# Mutations in a nanobody designed against an Arthrobacter CdiI immunity domain protein

The starting design is a 118-residue nanobody directed at a CdiI immunity protein domain-containing protein from Arthrobacter. Every structure and binding outcome described here is computed, not measured.

Target sequence: MQFETAYTAMTTSFLTLREVHLHYLNSGGSFDELEVDAYLHGLAPLPREERNCLAQALNELLDDLLAAGLPACAARATYSGSFPADGDQGVGRVDATVAGGTVLG

Starting nanobody: QVQLVESGGGLVQAGGSLRLSCAASGSSGRILFMGWYRQAPGKQRDFLAVIDEDGSTSYADSVKGRFTISRDNAKNTAYLQMNSLKVEDTAVYYCAAVSDYNPGPPYWGQGTQVTVSS

Co-folded model of the target and the binder:
Amino acid sequence: MQFETAYTAMTTSFLTLREVHLHYLNSGGSFDELEVDAYLHGLAPLPREERNCLAQALNELLDDLLAAGLPACAARATYSGSFPADGDQGVGRVDATVAGGTVLG
Amino acid sequence: QVQLVESGGGLVQAGGSLRLSCAASGSSGRILFMGWYRQAPGKQRDFLAVIDEDGSTSYADSVKGRFTISRDNAKNTAYLQMNSLKVEDTAVYYCAAVSDYNPGPPYWGQGTQVTVSS
């Protein structure tokens, strides 16, 4: 699930929800901290564009950590569907994912 | 370890109201947010509403205006006021919570049945 890769990236890299949400907002995100937090726990859906914005914000924070020589998650937050970006972002796309589905276990 | 117990489910006529409660116990930390979900037979679990420590809320479009989530932090209890109930609201209703002590997977309740009759 897309939310699981984002959650793993955040927690394994010791990023706080506050830091992630702030960068997500600065990157054009529009949902508040509660909504993002619930999404990351698999408890609430986000629109595809917002899920991809959050994934991009997380991956940028991972890059910042690595550039600073700090521990960061080896795996990236993943994207769903087509994610429009510069020409250097077109690879590694994932197919459409179900947002806000059932969370068990 | 957080344990969640839902109550307030039952049989109600269409157009009626019910109030569900979810009491959280056994917490070693603060409950950061609580949410309500439902699952009808043969369907996936649907998000309904979520509330944080400060009382900020978010709702699924399907229930906005009919359902209201609220929270009593002193009792670690969340409530779901369900008004204008429809037969389509028939489902098992679940509570979930996230605490700051264990930031892993959310805690889930056992569920309470709500049946809306025409």
């Amino acid at each position: 699930m897309q939310f699981e890769t984002a959650y793993t990236a955040m927690t394994t890299s010791f990023l706080t929800l506050r830091e992630v949400h702030l960068h997500y907002l600065n990157s054009g995100g529009s949902f508040d901290e509660l909504e993002v937090d619930a999404y990351l726990h698999g408890l609430a859906p986000l629109p595809r564009e917002e899920r991809n914005c959050l994934a991009q914000a997380l991956n940028e924070l991972l890059d910042d950590l690595l550039a600073a020589g700090l521990p960061a998650c080896a795996a990236r937050a993943t994207y769903s569907g087509s994610f429009p970006a510069d020409g250097d972002q077109g690879v590694g796309r994932v197919d459409a994912t179900v947002a806000g589905g059932t969370v068990l276990g | 370890q957080v344990q969640l117990v839902e109550s307030g489910g039952g049989l109600v006529q269409a157009g009626g109201s019910l109030r569900l409660s979810c009491a959280a116990s056994g917490s070693s930390g603060r409950i950061l947010f609580m949410g309500w979900y439902r699952q009808a037979p043969g369907k996936q679990r649907d998000f309904l509403a979520v509330i944080d420590e400060d009382g900020s809320t978010s709702y699924a479009d399907s229930v906005k205006g009919r359902f209201t989530i609220s929270r009593d932090n002193a009792k670690n209890t969340a409530y779901l006021q369900m008004n204008s109930l429809k037969v389509e609201d028939t489902a098992v209703y679940y509570c979930a919570a996230v605490s700051d002590y264990n930031p892993g997977p959310p805690y889930w309740g056992q569920g309470t049945q709500v049946t809306v009759s025409s």

Residues are numbered sequentially along each chain, not by an antibody scheme. The nanobody sits on a target helix bearing Leu34, Glu35, Asp37, Ala38 and His41, and on the following loop, Gly42 to Pro45. Its CDR1 residue Phe33 spans helix and loop, while Val50, Asp52 and Ser58 of CDR2 meet the helix. Framework residues Tyr37, Phe47 and Trp108 and CDR3 residue Pro106 line the loop, with Tyr37 hydrogen-bonding to the backbone of target Leu43. Mutations are all in the nanobody, and each mutant is built on and compared with the current lead, initially this design.

## Ile51Asn + Asp52Ser + Ser56Asp

This mutant is predicted to bind worse. In the lead, Asp52 rests against target Leu34, which its CDR2 neighbors Ile51 and Ser56 only graze. The mutant has no reliable pose, so the responsible change is unclear.

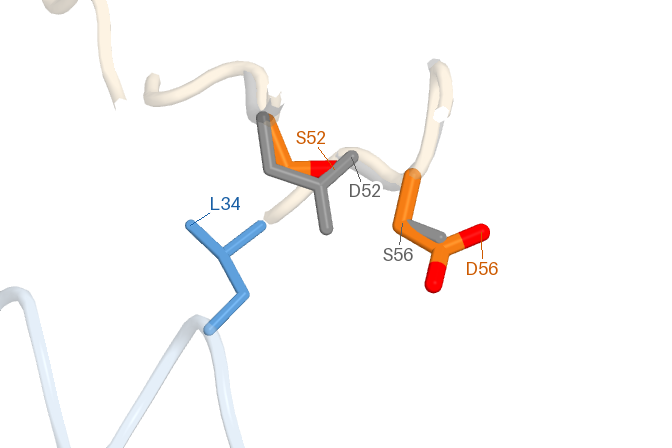
Asp52Ser and Ser56Asp overlaid on the earlier pose near target Leu34, with old side chains gray, new ones orange and target residues blue. In every panel, a dashed line is a polar contact in that particular model; only those that persist from model to model count as bonds in the text.

## Asp52Gly + Ser58His + Ala96Phe

Predicted binding is sharply reduced, and the model cannot place the nanobody with confidence. Glycine removes the side chain that meets target Leu34, histidine replaces the serine hydrogen-bonded to target Glu35, and phenylalanine adds bulk in CDR3 near target Leu43. Any of these could contribute.

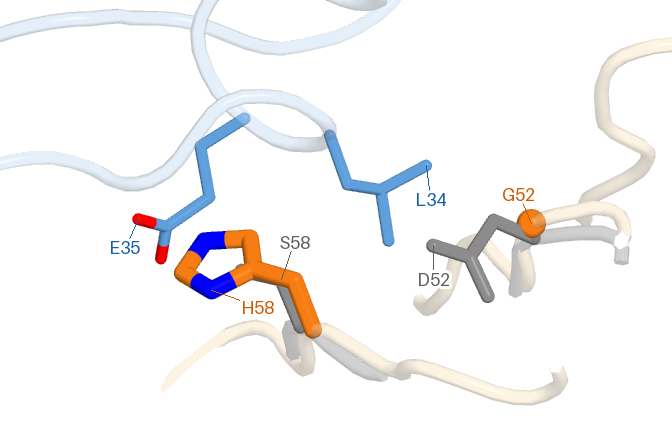
Ser58His and Asp52Gly beside target Leu34 and Glu35.

## Thr57Ile + Ser58Asp + Pro103Leu

The combination is predicted to be strongly deleterious, leaving no dependable pose. Thr57 and the CDR3 residue Pro103 only brush target Leu34 and Tyr7, respectively, so the main contact at stake is between Ser58 and target Glu35.

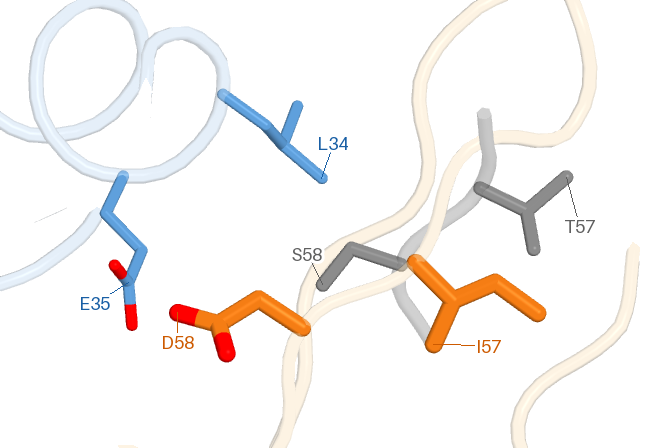
Ser58Asp and Thr57Ile near target Leu34 and Glu35.

## Ser58Asp

Alone, this mutation is also predicted to destabilize the complex severely, with no convincing pose. A carboxylate replaces the hydroxyl that bonds to target Glu35, so repulsion between like charges is the probable cause. It could suffice to explain the preceding result.

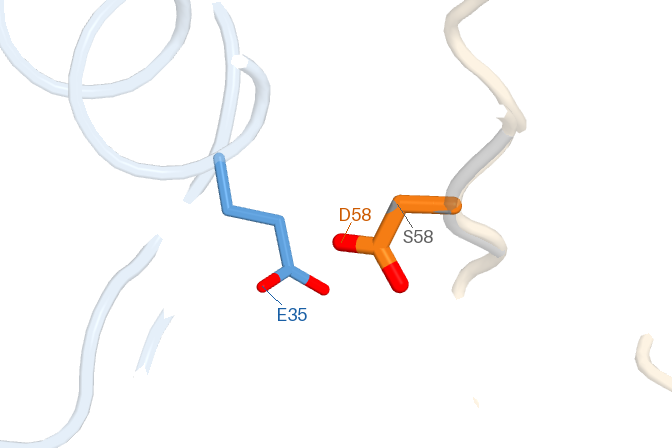
Ser58Asp overlaid on the earlier pose at target Glu35.

## Ser28Gly + Thr57Ser + Gly104Glu

Predicted binding is improved, and this mutant becomes the current lead. Gly28 in CDR1 and Glu104 in CDR3 make no lasting target contact, and Ser57 skims target Leu34 as threonine did. The pose shifts: Val50 trades target Leu34 for Leu43, and Trp108 leaves Leu43. These contacts do not clearly explain the gain.

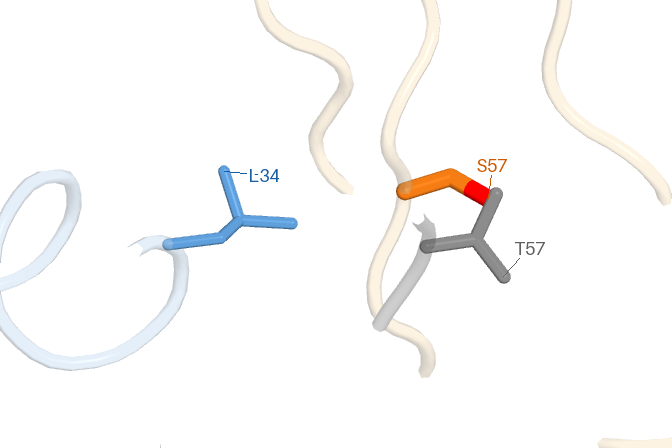
Thr57Ser near target Leu34.

## Val50Leu

The model makes this mutant far less likely to bind and finds no trustworthy pose. Val50 lies against target Ala38 and Leu43. Leucine is similarly hydrophobic but longer, which suggests that the space suits a compact side chain.

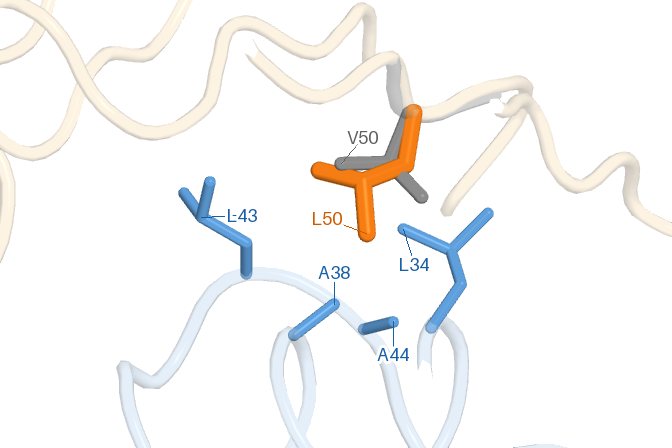
Val50Leu overlaid on the earlier pose among target Leu34, Ala38, Leu43 and Ala44.

## Phe33Ser + Val98Lys + Pro106Leu

These changes are predicted to be deleterious, and the nanobody docks differently. Ser33 hydrogen-bonds to the backbone of target Leu43 but gives up the phenylalanine's broad contact with the helix. In CDR3, position 98 moves from target His41 and Leu43 to Ala44 and Pro45, while Leu106 touches Leu43 and Ala44. Lost helix packing may outweigh the new loop contacts.

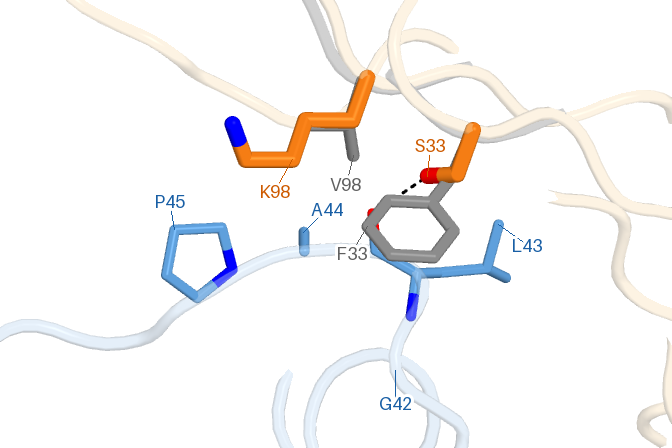
Phe33Ser and Val98Lys near target Gly42 to Pro45, with the old binder overlaid on the new pose.

## Ser58Leu + Tyr101Arg

This pair is predicted to stabilize the complex and is carried forward. Leu58 forgoes the hydrogen bond to target Glu35 but lies against both Glu35 and Leu34, so nonpolar contact may compensate. Position 101 in CDR3 has no persistent target contact before or after. The pose shifts and Val50 loses target Ala38; neither mutation can be credited separately.

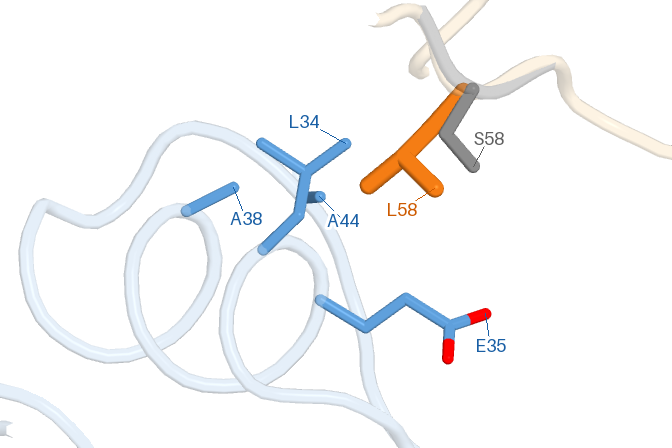
Ser58Leu near target Leu34, Glu35, Ala38 and Ala44, with the old binder overlaid on the new pose.

## Phe33Leu

The mutant is predicted to bind better and takes over as the current lead. Leucine keeps target Asp37, His41 and Leu43 but releases Leu34 and Ala38, and in the shifted pose Phe47 and Val50 lose Leu43. Since contact shrinks, the benefit may lie in a better fit for the smaller, flexible hydrophobic side chain.

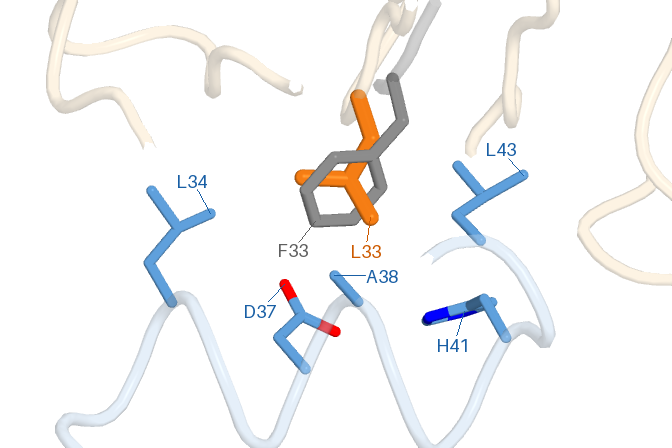
Phe33Leu among target Leu34, Asp37, Ala38, His41 and Leu43.

## Leu33Ala + Asp52Tyr + Leu58Val

Predicted binding is reduced. As the pose shifts, Tyr52 gains hydrogen bonds to target Asp37 and the Ala38 backbone, Val58 keeps the leucine's partners, and Val50 regains target Leu43. Ala33, however, loses target Asp37 and His41 and scarcely reaches Leu43. The new bonds may not repay that lost packing.

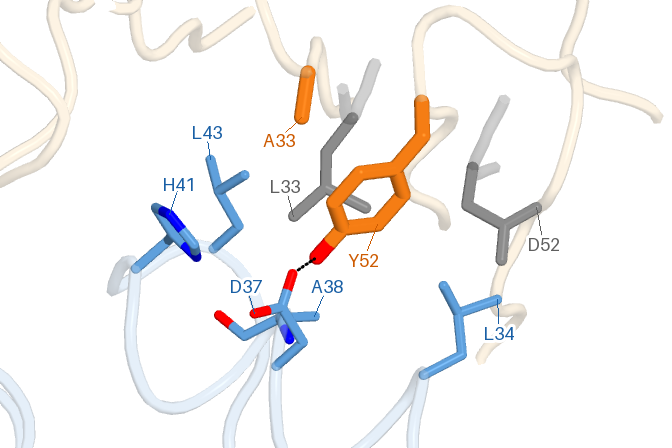
Asp52Tyr and Leu33Ala among target Leu34, Asp37, Ala38, His41 and Leu43.

## Leu33Phe + Leu58Lys + Pro103Phe

This mutant is predicted to bind much worse, and its pose is unresolved. It undoes the favorable change at 33, puts a charge beside target Leu34 and Glu35, and enlarges a proline lying near target Tyr7 and His41. Any attraction between Lys58 and Glu35 does not rescue the combination.

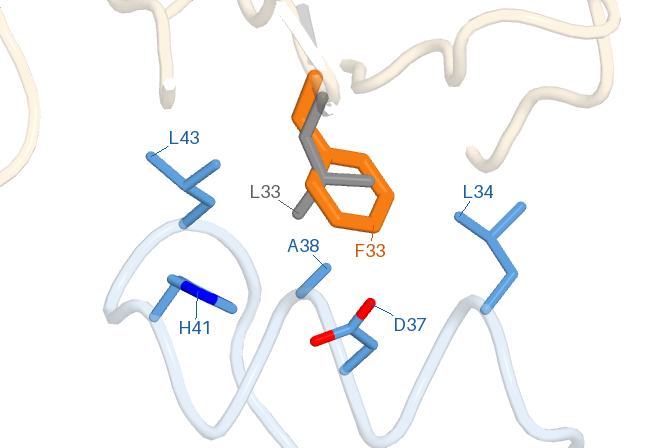
Leu33Phe among target Leu34, Asp37, Ala38, His41 and Leu43.

## Pro103Leu + Pro106Val

By the model, this mutant is less likely to bind. Contacts change little: Val106 still meets target Leu43, and Leu103 grazes target Tyr7 but no longer His41. Prolines restrict the backbone, so their removal may loosen CDR3.

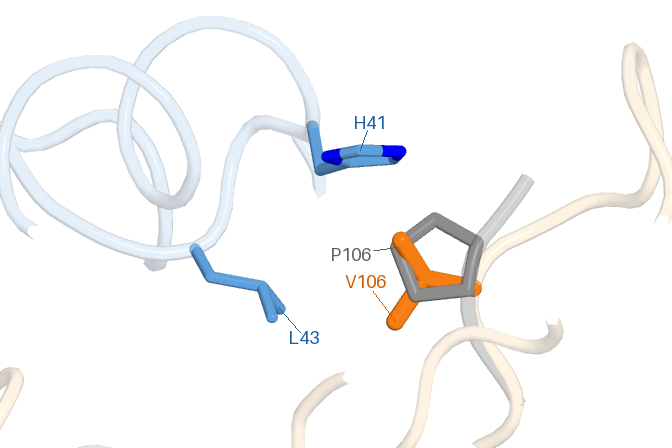
Pro106Val near target His41 and Leu43, with the old binder overlaid on the new pose.

## Leu58Ser + Ala96Ile + Glu104Gly

Together these are predicted to be beneficial, giving a new lead. Positions 58 and 104 revert, restoring the hydrogen bond from Ser58 to target Glu35. Ile96 sits against target Leu43, which alanine hardly reached. In the shifted pose, Leu33 gains target Ala38 and Val50 gains Leu34 and Ala38, while Tyr37 and Pro106 lose packing against Leu43. Closer hydrophobic contact plausibly helps, although no mutation is isolated.

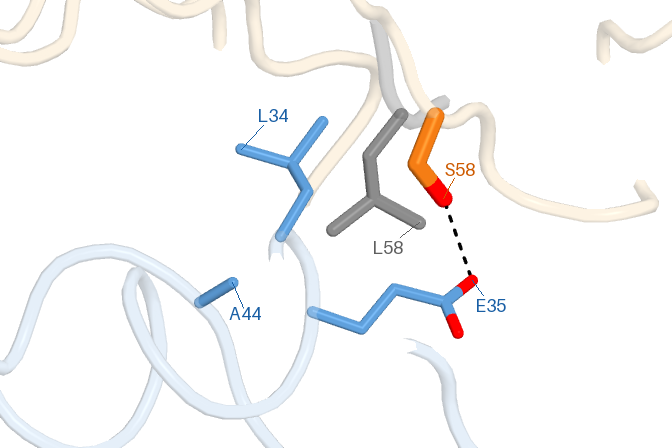
Leu58Ser near target Leu34, Glu35 and Ala44.

## Asp52Glu + Ser56Arg + Ile96Trp

A large destabilization is predicted, with no credible pose. Both CDR2 side chains near target Leu34 lengthen, and tryptophan replaces the isoleucine against target Leu43. Crowding at 96 would agree with the earlier Phe96 mutant, but both include other changes.

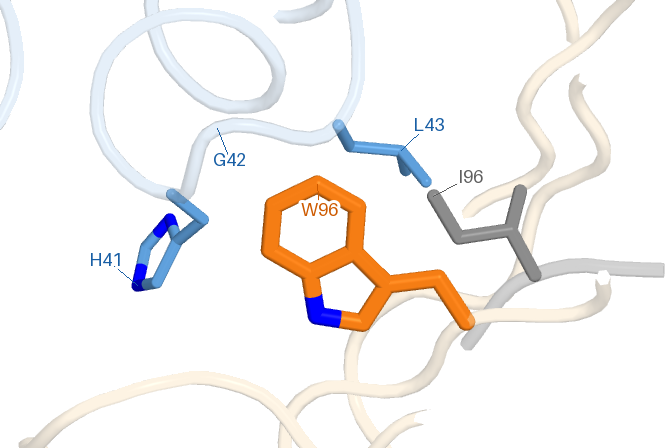
Ile96Trp near target His41, Gly42 and Leu43.

## Ser56Tyr + Ser57Ala + Ser58Ala

Predicted binding is essentially unchanged, and the current lead stays. Positions 56 and 57 remain at the fringe of target Leu34. Ala58 loses the hydrogen bond but contacts target Leu34 and Glu35, again suggesting that this bond is replaceable.

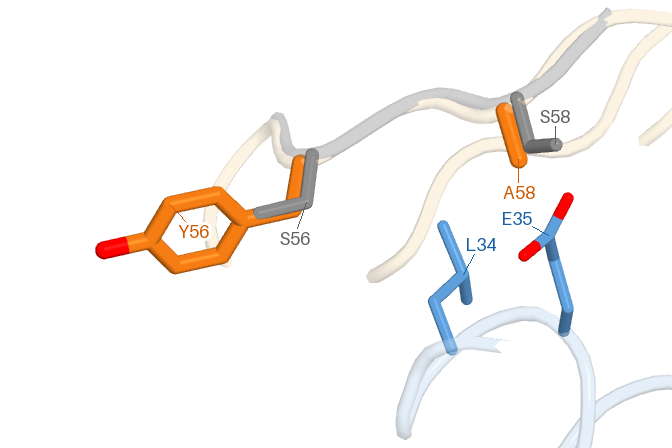
Ser58Ala and Ser56Tyr near target Leu34 and Glu35.

## Val98Tyr

This mutation is predicted to be highly deleterious, although tyrosine retains the valine's partners, target His41 and Leu43. Elsewhere, Tyr37 and Pro106 gain packing on Leu43, Val50 loses it, and Pro103 leaves target Tyr7. The contacts hardly explain so large an effect; the ring may be too bulky here.

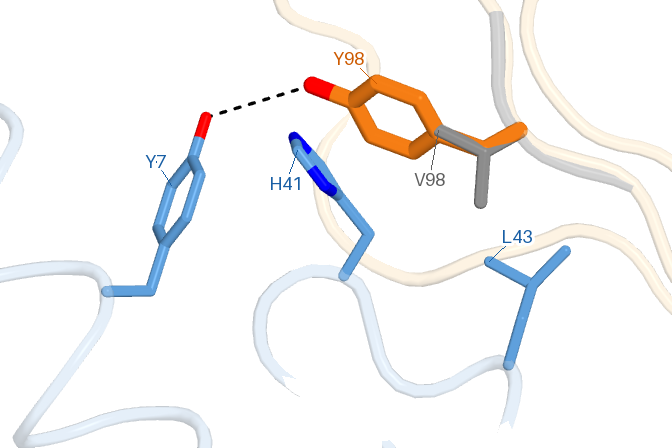
Val98Tyr near target Tyr7, His41 and Leu43, with the old binder overlaid on the new pose.

## Final design

The best design is the lead obtained with Leu58Ser + Ala96Ile + Glu104Gly. It differs from the start by Ser28Gly + Phe33Leu + Thr57Ser + Ala96Ile + Tyr101Arg and is predicted to bind far better, with a confidently modelled interface.

Final nanobody: QVQLVESGGGLVQAGGSLRLSCAASGSGGRILLMGWYRQAPGKQRDFLAVIDEDGSSSYADSVKGRFTISRDNAKNTAYLQMNSLKVEDTAVYYCIAVSDRNPGPPYWGQGTQVTVSS

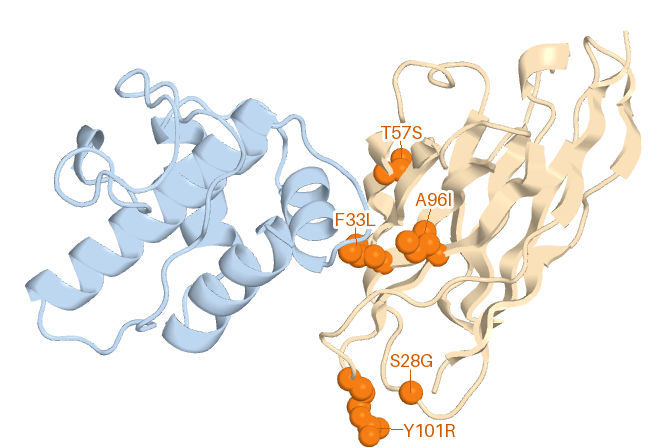
The final complex, with the target pale blue, the binder pale orange and side chains that differ from the start as orange spheres.

## What the predictions favor

The predictions favor modestly sized aliphatic side chains around target Leu43 and the adjoining helix: leucine at nanobody position 33, valine at 50 and 98, and isoleucine at 96. The evidence is direct for 33, 50 and 98, and comes from combined mutations for 96. Around this core, Tyr37 bonds to the target Leu43 backbone, Phe47 covers Ala44 and Pro45, Asp52 meets Leu34, and Pro103 and Pro106 touch Tyr7 and Gly42. Opposite target Glu35, position 58 accommodates uncharged serine, alanine or leucine.

The clearest changes to avoid are aspartate at 58, leucine at 50 and tyrosine at 98. Very small residues at 33, aromatics at 96 and replacement of Pro103 or Pro106 also appear disfavored, though only in combination with other mutations.